Researcher: The target is a glutathione S-transferase family protein from Gammaproteobacteria.

Target sequence: MKIYGSLTSPYVRRLRILLASTPYDFENTNIFGSDREKLKSVNPTLKIPMFEDTDNTNLPLLLDSNLAFEYVQEVLDLAPLNWQEKNDLALINSCNDSLVNMMILKRSAVDTSEDKLYFNIQRERSEATFSYFDSKLGEGGLTEWNYVTISLLVLIEWAGFRNLYDFSKQKNILEFIERNQSQLGVSETSPVE

Starting minibinder: GPDIEAMDIQQLYDYVIDVEENNADGLSVVSFTQTNKGDTIIITVTFKDEDGEETEYVLEFER

The two are predicted to dock like this:
């Protein structure tokens, strides 16, 4: 199995952690730089990750992290997510997309601190999502190590790394991050020390 | 520059990220690949200096 992506992408890191106990190849792909022009004919989304299984000649290059997760879950016979876990993953994905969009806007020299509808929705969604997960963790939820908790940890660490959210008030989230540092693939894929 | 062959895997990631985002030591990243192979991780990284000279490192780590 092979992942194309960046060392700092949260959607890429989810897959690297998911595959941590499995043989896999990773190739760094810089879509904000020189590799974007090369990828236009192969991946019209211009997004990472991309995923392939070189042992499965019938599998096309997968252009979406959720498709890669579904494929890996099937091939490795991972326990299926229940409907609440699917909802939790959808919340994590929606928040992750909001913060990626805010980061790209900032890199495009847009002042995202302004009182604008779009920026307000992204900030409100992020606050609501992290508050939801902090509360759920405080009630003893999310004890399984699976794609939901992997995706949550990866989102939080990346958002902190990019200065996209201040977790200082989210004490249960901070505890969740601390207690999962020993999980396979977490420290070795971290964008920070 | 740092002794890349003496780094642990986290030090290597942090250095490669610093090179890629900040051009640390005047370098850029040409390629970075990783192969996970049981308890062994093999990383191949190629850097390019300001003169266009490429240096490849093949590093092996235990989990």

Modeller: Every structure and binding outcome here is predicted, and none is measured.

Researcher: What does D14A do to the binder?

Modeller: Predicted affinity rises sharply, making this the template for further changes. On the binder's first helix, D14 sits near the like-charged target E193. Alanine rests against that residue instead, probably relieving repulsion.

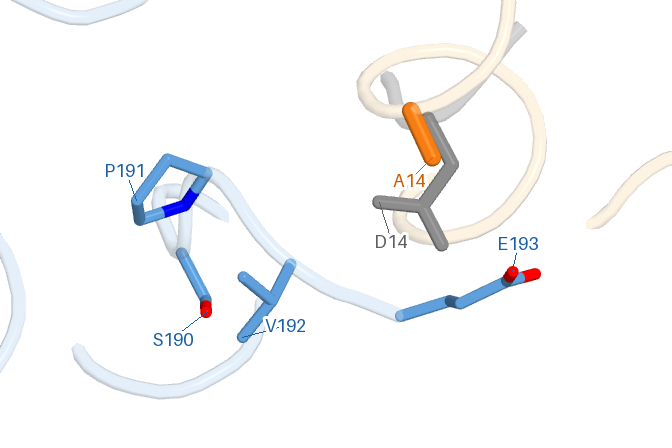
D14A beside target V192 and E193, with the old side chain gray, the new one orange and target residues blue. In every panel, a dashed line is a polar contact in that particular model; some don't hold up in repeat predictions, and the text doesn't count them.

Researcher: And F32T/N36M, on the first strand?

Modeller: That design comes out far behind in the prediction. Threonine loses the ring's contacts with target L7 and F26, while methionine loses the backbone hydrogen bond to target Y24. Either loss could be responsible.

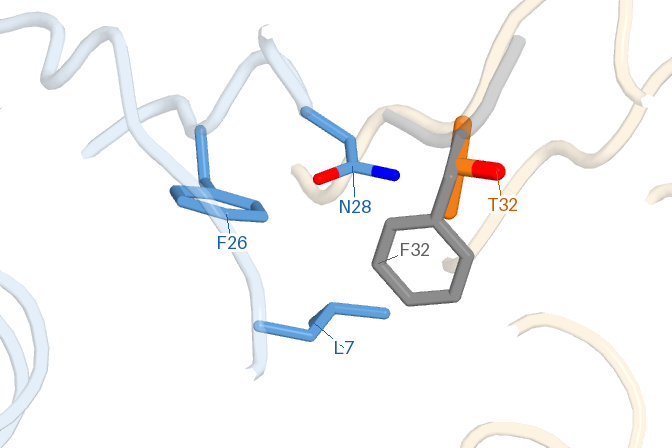
F32T with target L7, F26 and N28.

Researcher: What about Q34E, on the same strand?

Modeller: Predicted affinity falls steeply. Glutamine's hydrogen bond to target R16 becomes a salt bridge, and backbone pairing with target F26 survives. Binder Y13 stops packing against target R16, but the contacts don't readily explain so large a drop.

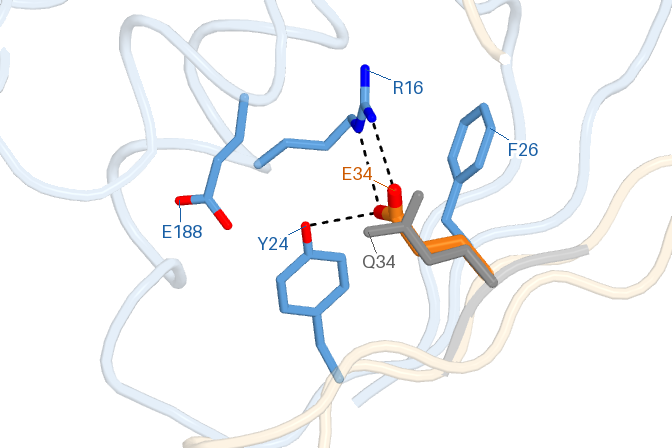
Q34E with target R16, Y24 and F26.

Researcher: How does E21I fare, in the helix?

Modeller: It is less likely to bind, by the model. Glutamate forms a salt bridge with target R162, whereas isoleucine finds no steady partner, suggesting the charge is useful.

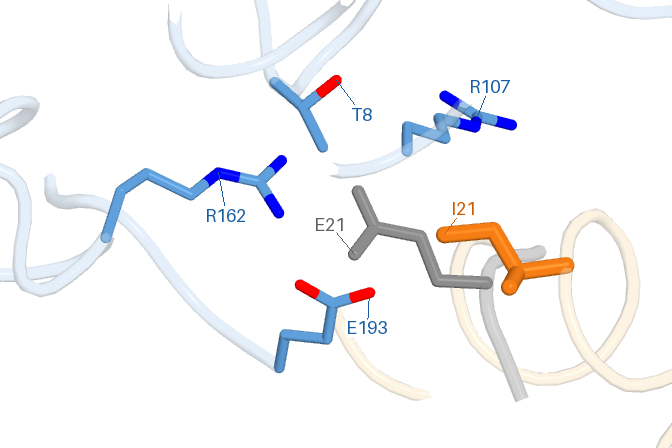
E21I near target R107 and R162.

Researcher: And Q10Y/E20T/T33M/Q34K?

Modeller: The prediction puts it far behind the template. The binder shifts, and hydrogen bonds from the replaced residues to target S187, N28 and R16 disappear. Lysine may be unwelcome near the positive target R16, though no change is isolated here.

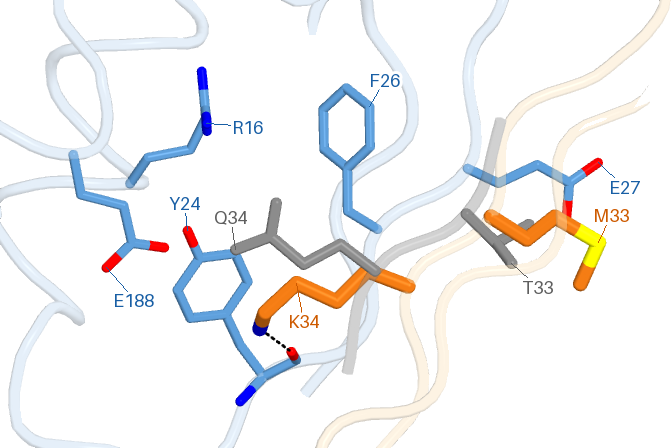
Q34K and T33M with target R16, Y24, F26 and E27.

Researcher: What happens with I9A/Y13R/K37L/I43Q?

Modeller: Predicted affinity stays about level, so the template stands. Arginine trades tyrosine's hydrogen bond to target R16 for bonds to the target backbone at S187, E188 and S190. Binder position 9 lets go of target E188, while 37 and 43 have no steady contact before or after.

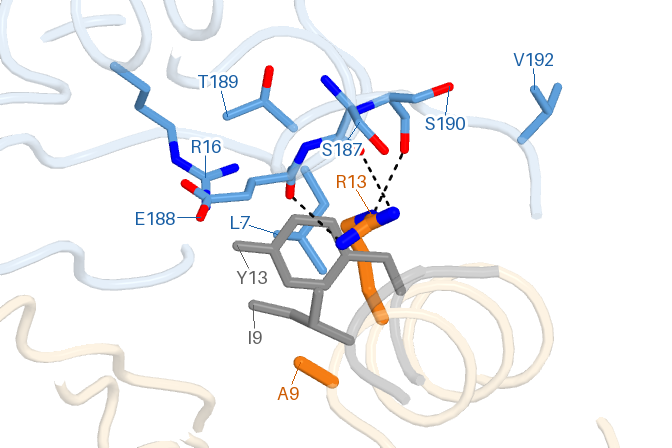
Y13R and I9A with target R16, S187, E188 and S190.

Researcher: And F32W/N36R?

Modeller: Binding becomes far less likely, by the model. The original residues pair with the target backbone at N28 and Y24. Larger ones might disrupt this, but the binder cannot be placed reliably enough to tell.

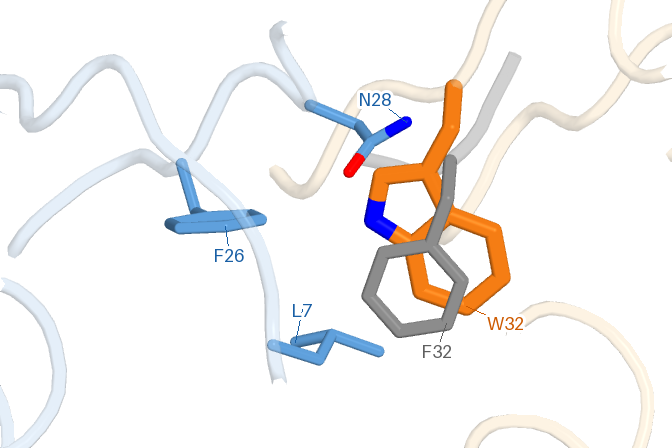
F32W with target L7, F26 and N28.

Researcher: What does Y13Q/I41L give?

Modeller: It comes out ahead in the prediction and becomes the template. Of tyrosine's contacts, glutamine keeps only target T189. On the second strand, leucine settles against target E188, which isoleucine only grazes, and binder Q10 moves its hydrogen bond from the backbone of target S187 to V192. Either change could account for the gain.

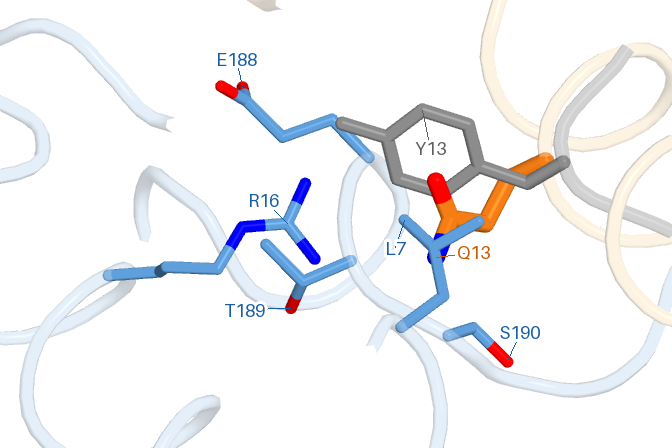
Y13Q with target L7, R16, E188 and T189.

Researcher: And I17M, in the helix?

Modeller: Predicted affinity falls. Both side chains touch target L7, T8 and P191, though binder A14 loses contact with target V192. The stiffer, branched isoleucine may fit this patch better.

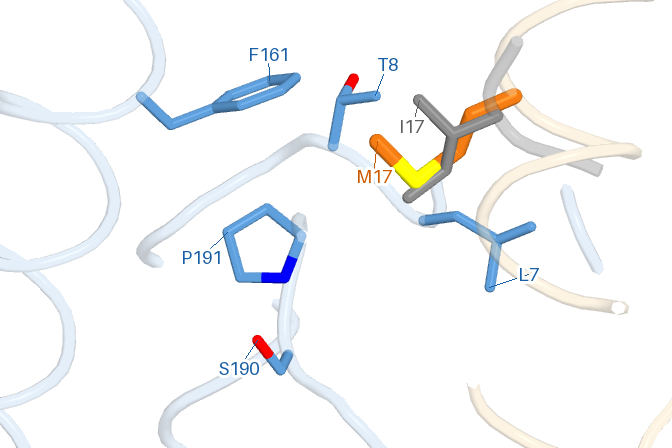
I17M with target L7, T8 and P191.

Researcher: How about I9A/Q13N/G38V/I43F?

Modeller: This design is more likely to bind, by the model, and takes over as the template. The shorter asparagine adds hydrogen bonds to target R16 and the backbone of target T189 and S190. In a binder loop, valine reaches target S21, T22 and P23, where glycine has no steady contact. Alanine still touches target E188, and phenylalanine only brushes the target. The new bonds and loop packing plausibly help, but their contributions can't be separated.

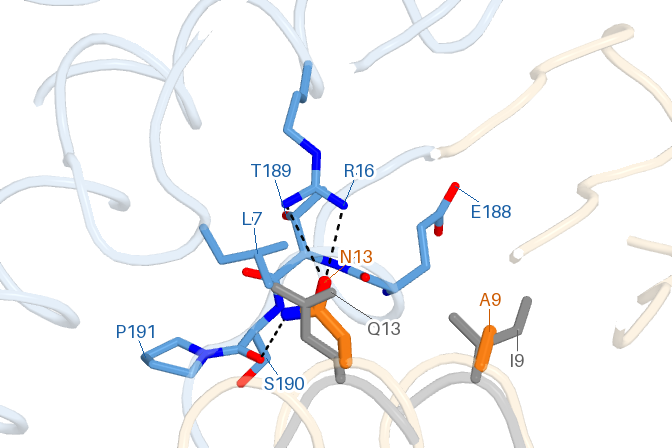
Q13N and I9A with target R16, E188, T189 and S190.

Researcher: And A14K/E20R/Q34L/T35M?

Modeller: It comes out behind in the prediction. Lysine gains a salt bridge with target E193, and arginine bonds to target S6 and T8 instead of N28. The nonpolar strand replacements forfeit hydrogen bonds to target R16, Y24 and D25, which may outweigh those gains.

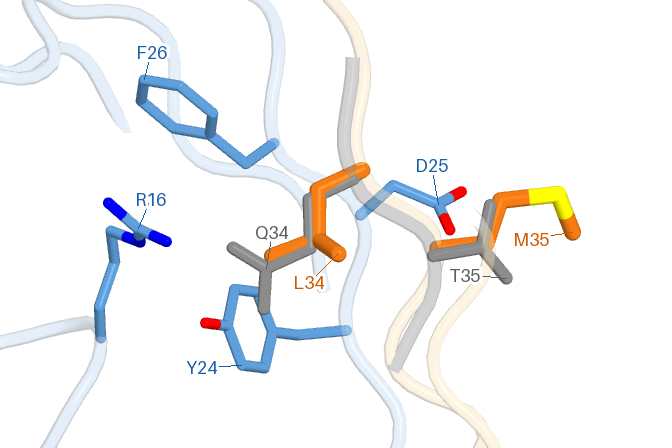
Q34L and T35M with target R16, Y24, D25 and F26.

Researcher: What about D8T/A14K/Q34E/F43S?

Modeller: Modelled affinity falls. Threonine and serine make no steady target contact, and lysine touches target E193 but loses V192. Glutamate again bridges to target R16, here giving up target Y24. Q34E is a reasonable suspect, given its earlier result alone.

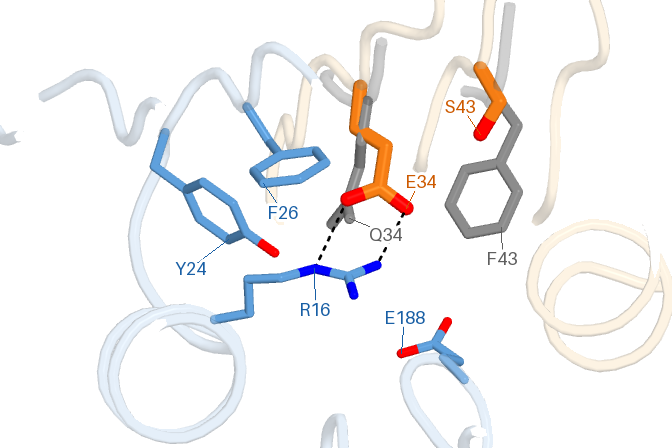
Q34E and F43S with target R16, Y24, F26 and E188.

Researcher: And E21Y?

Modeller: By the model, binding is less likely. In this template, glutamate forms salt bridges with target R107 and R162, while tyrosine merely leans on the latter. As with isoleucine, the missing negative charge is the likely cost.

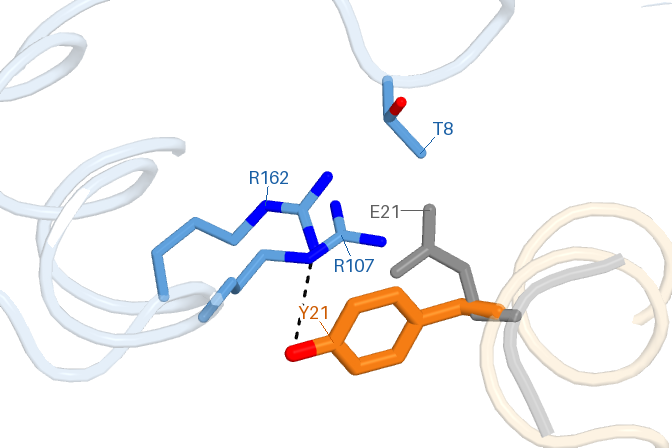
E21Y with target R107 and R162.

Researcher: How does Q34Y/N36W do?

Modeller: It trails the template in the prediction. Tyrosine keeps glutamine's hydrogen bonds, and tryptophan adds packing but drops the bond to target T22. Binder A9 and N13 both lose target E188, so extra bulk on the strand may unsettle the helix.

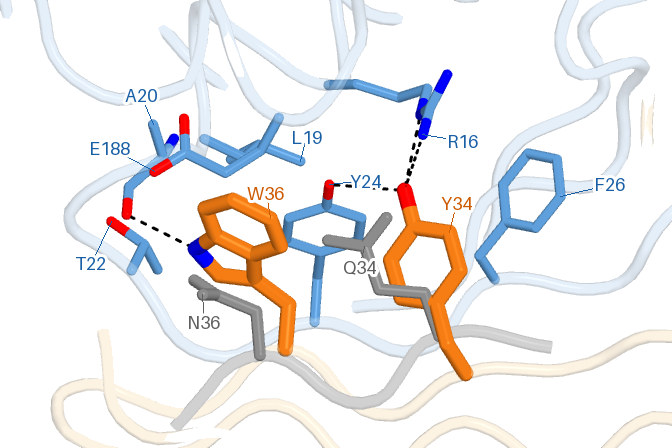
N36W and Q34Y with target R16, A20, T22, Y24 and E188.

Researcher: What about F32W alone?

Modeller: Predicted affinity falls. Tryptophan retains phenylalanine's contacts with target L7, F26 and N28, including the backbone pairing, so the contacts leave this unexplained.

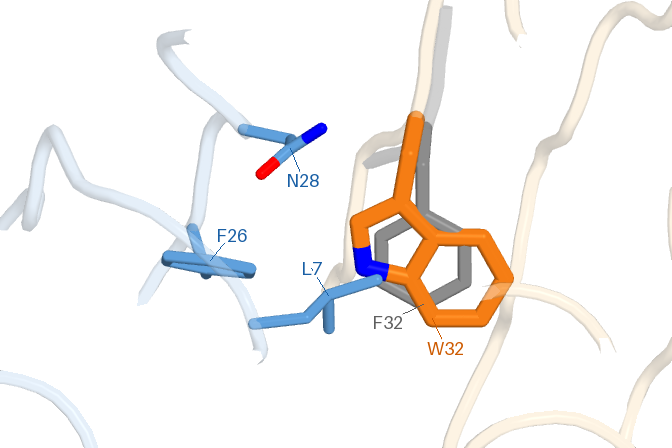
F32W beside target L7, F26 and N28.

Researcher: And E20L/N36D/L41F/R63A?

Modeller: It lands far behind in the prediction, with no trustworthy placement from which to read new contacts. In the template, binder E20 bonds to target N28, binder N36 to the target backbone, and binder R63 bridges to target E188, which binder L41 also touches. Disturbing these together may be too much.

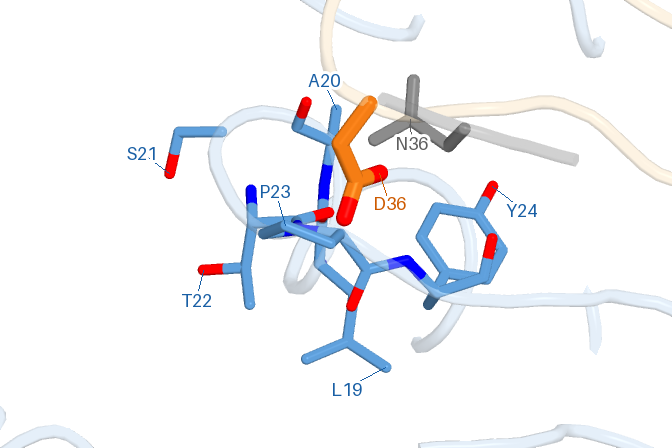
N36D, laid onto the earlier design's pose, with target A20, T22 and Y24.

Researcher: What does A14D/R63Y do?

Modeller: Predicted affinity drops sharply. Aspartate returns a negative charge near target E193 and loosens the packing there. At the binder's tail, tyrosine loses arginine's salt bridge to target E188 and its bond to the backbone of target A20. The earlier D14A result implicates aspartate, though both may contribute.

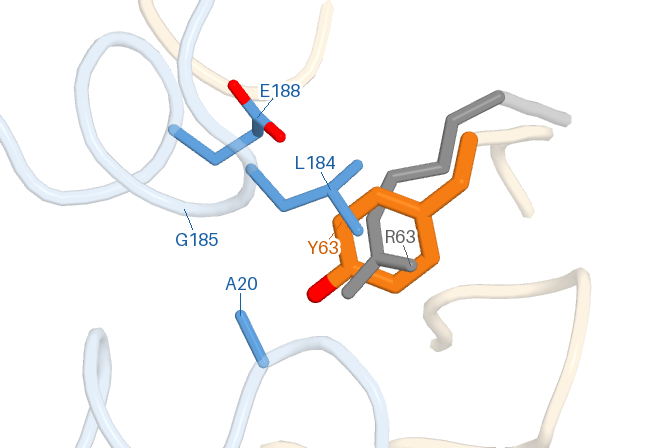
R63Y with target A20, L184 and E188.

Researcher: Which design leads overall?

Modeller: The template carrying I9A/Y13N/D14A/G38V/I41L/I43F relative to the start. It comes out far ahead of the start in the prediction, with a confidently modelled interface.

Its sequence: GPDIEAMDAQQLNAYVIDVEENNADGLSVVSFTQTNKVDTLIFTVTFKDEDGEETEYVLEFER

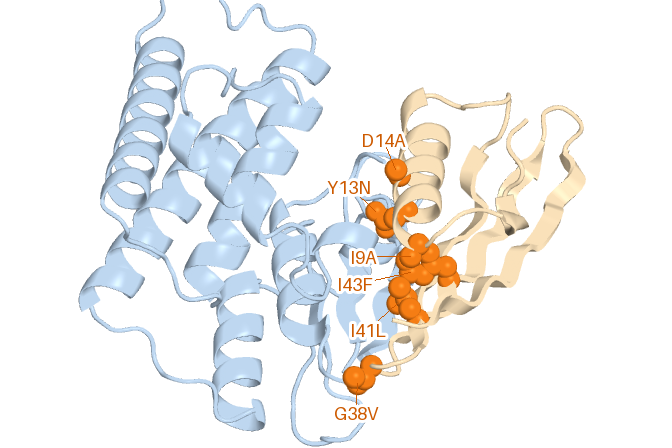
The whole final complex, target pale blue and binder pale orange, with side chains that differ from the start as orange spheres.

Researcher: What does this target want from a binder?

Modeller: The predictions favor a helix lying along target residues 187 to 193 and a strand pairing with the target backbone at Y24, F26 and N28.

On the binder's helix, they prefer small, neutral alanine at 14 beside target E193, isoleucine at 17 against target L7 and P191, and glutamate at 21 facing target R107 and R162. On the strand, they favor phenylalanine at 32 over target L7 and F26, and neutral, hydrogen-bonding glutamine at 34.

Support for other binder residues comes only from combined changes: asparagines at 13 and 36 bonding to the target backbone, nonpolar V38 and L41 for packing, and R63 pairing with target E188.

The predictions argue against aspartate at binder position 14, methionine at 17, losing the charge at 21, tryptophan at 32 and glutamate at 34, even though that glutamate offers a salt bridge.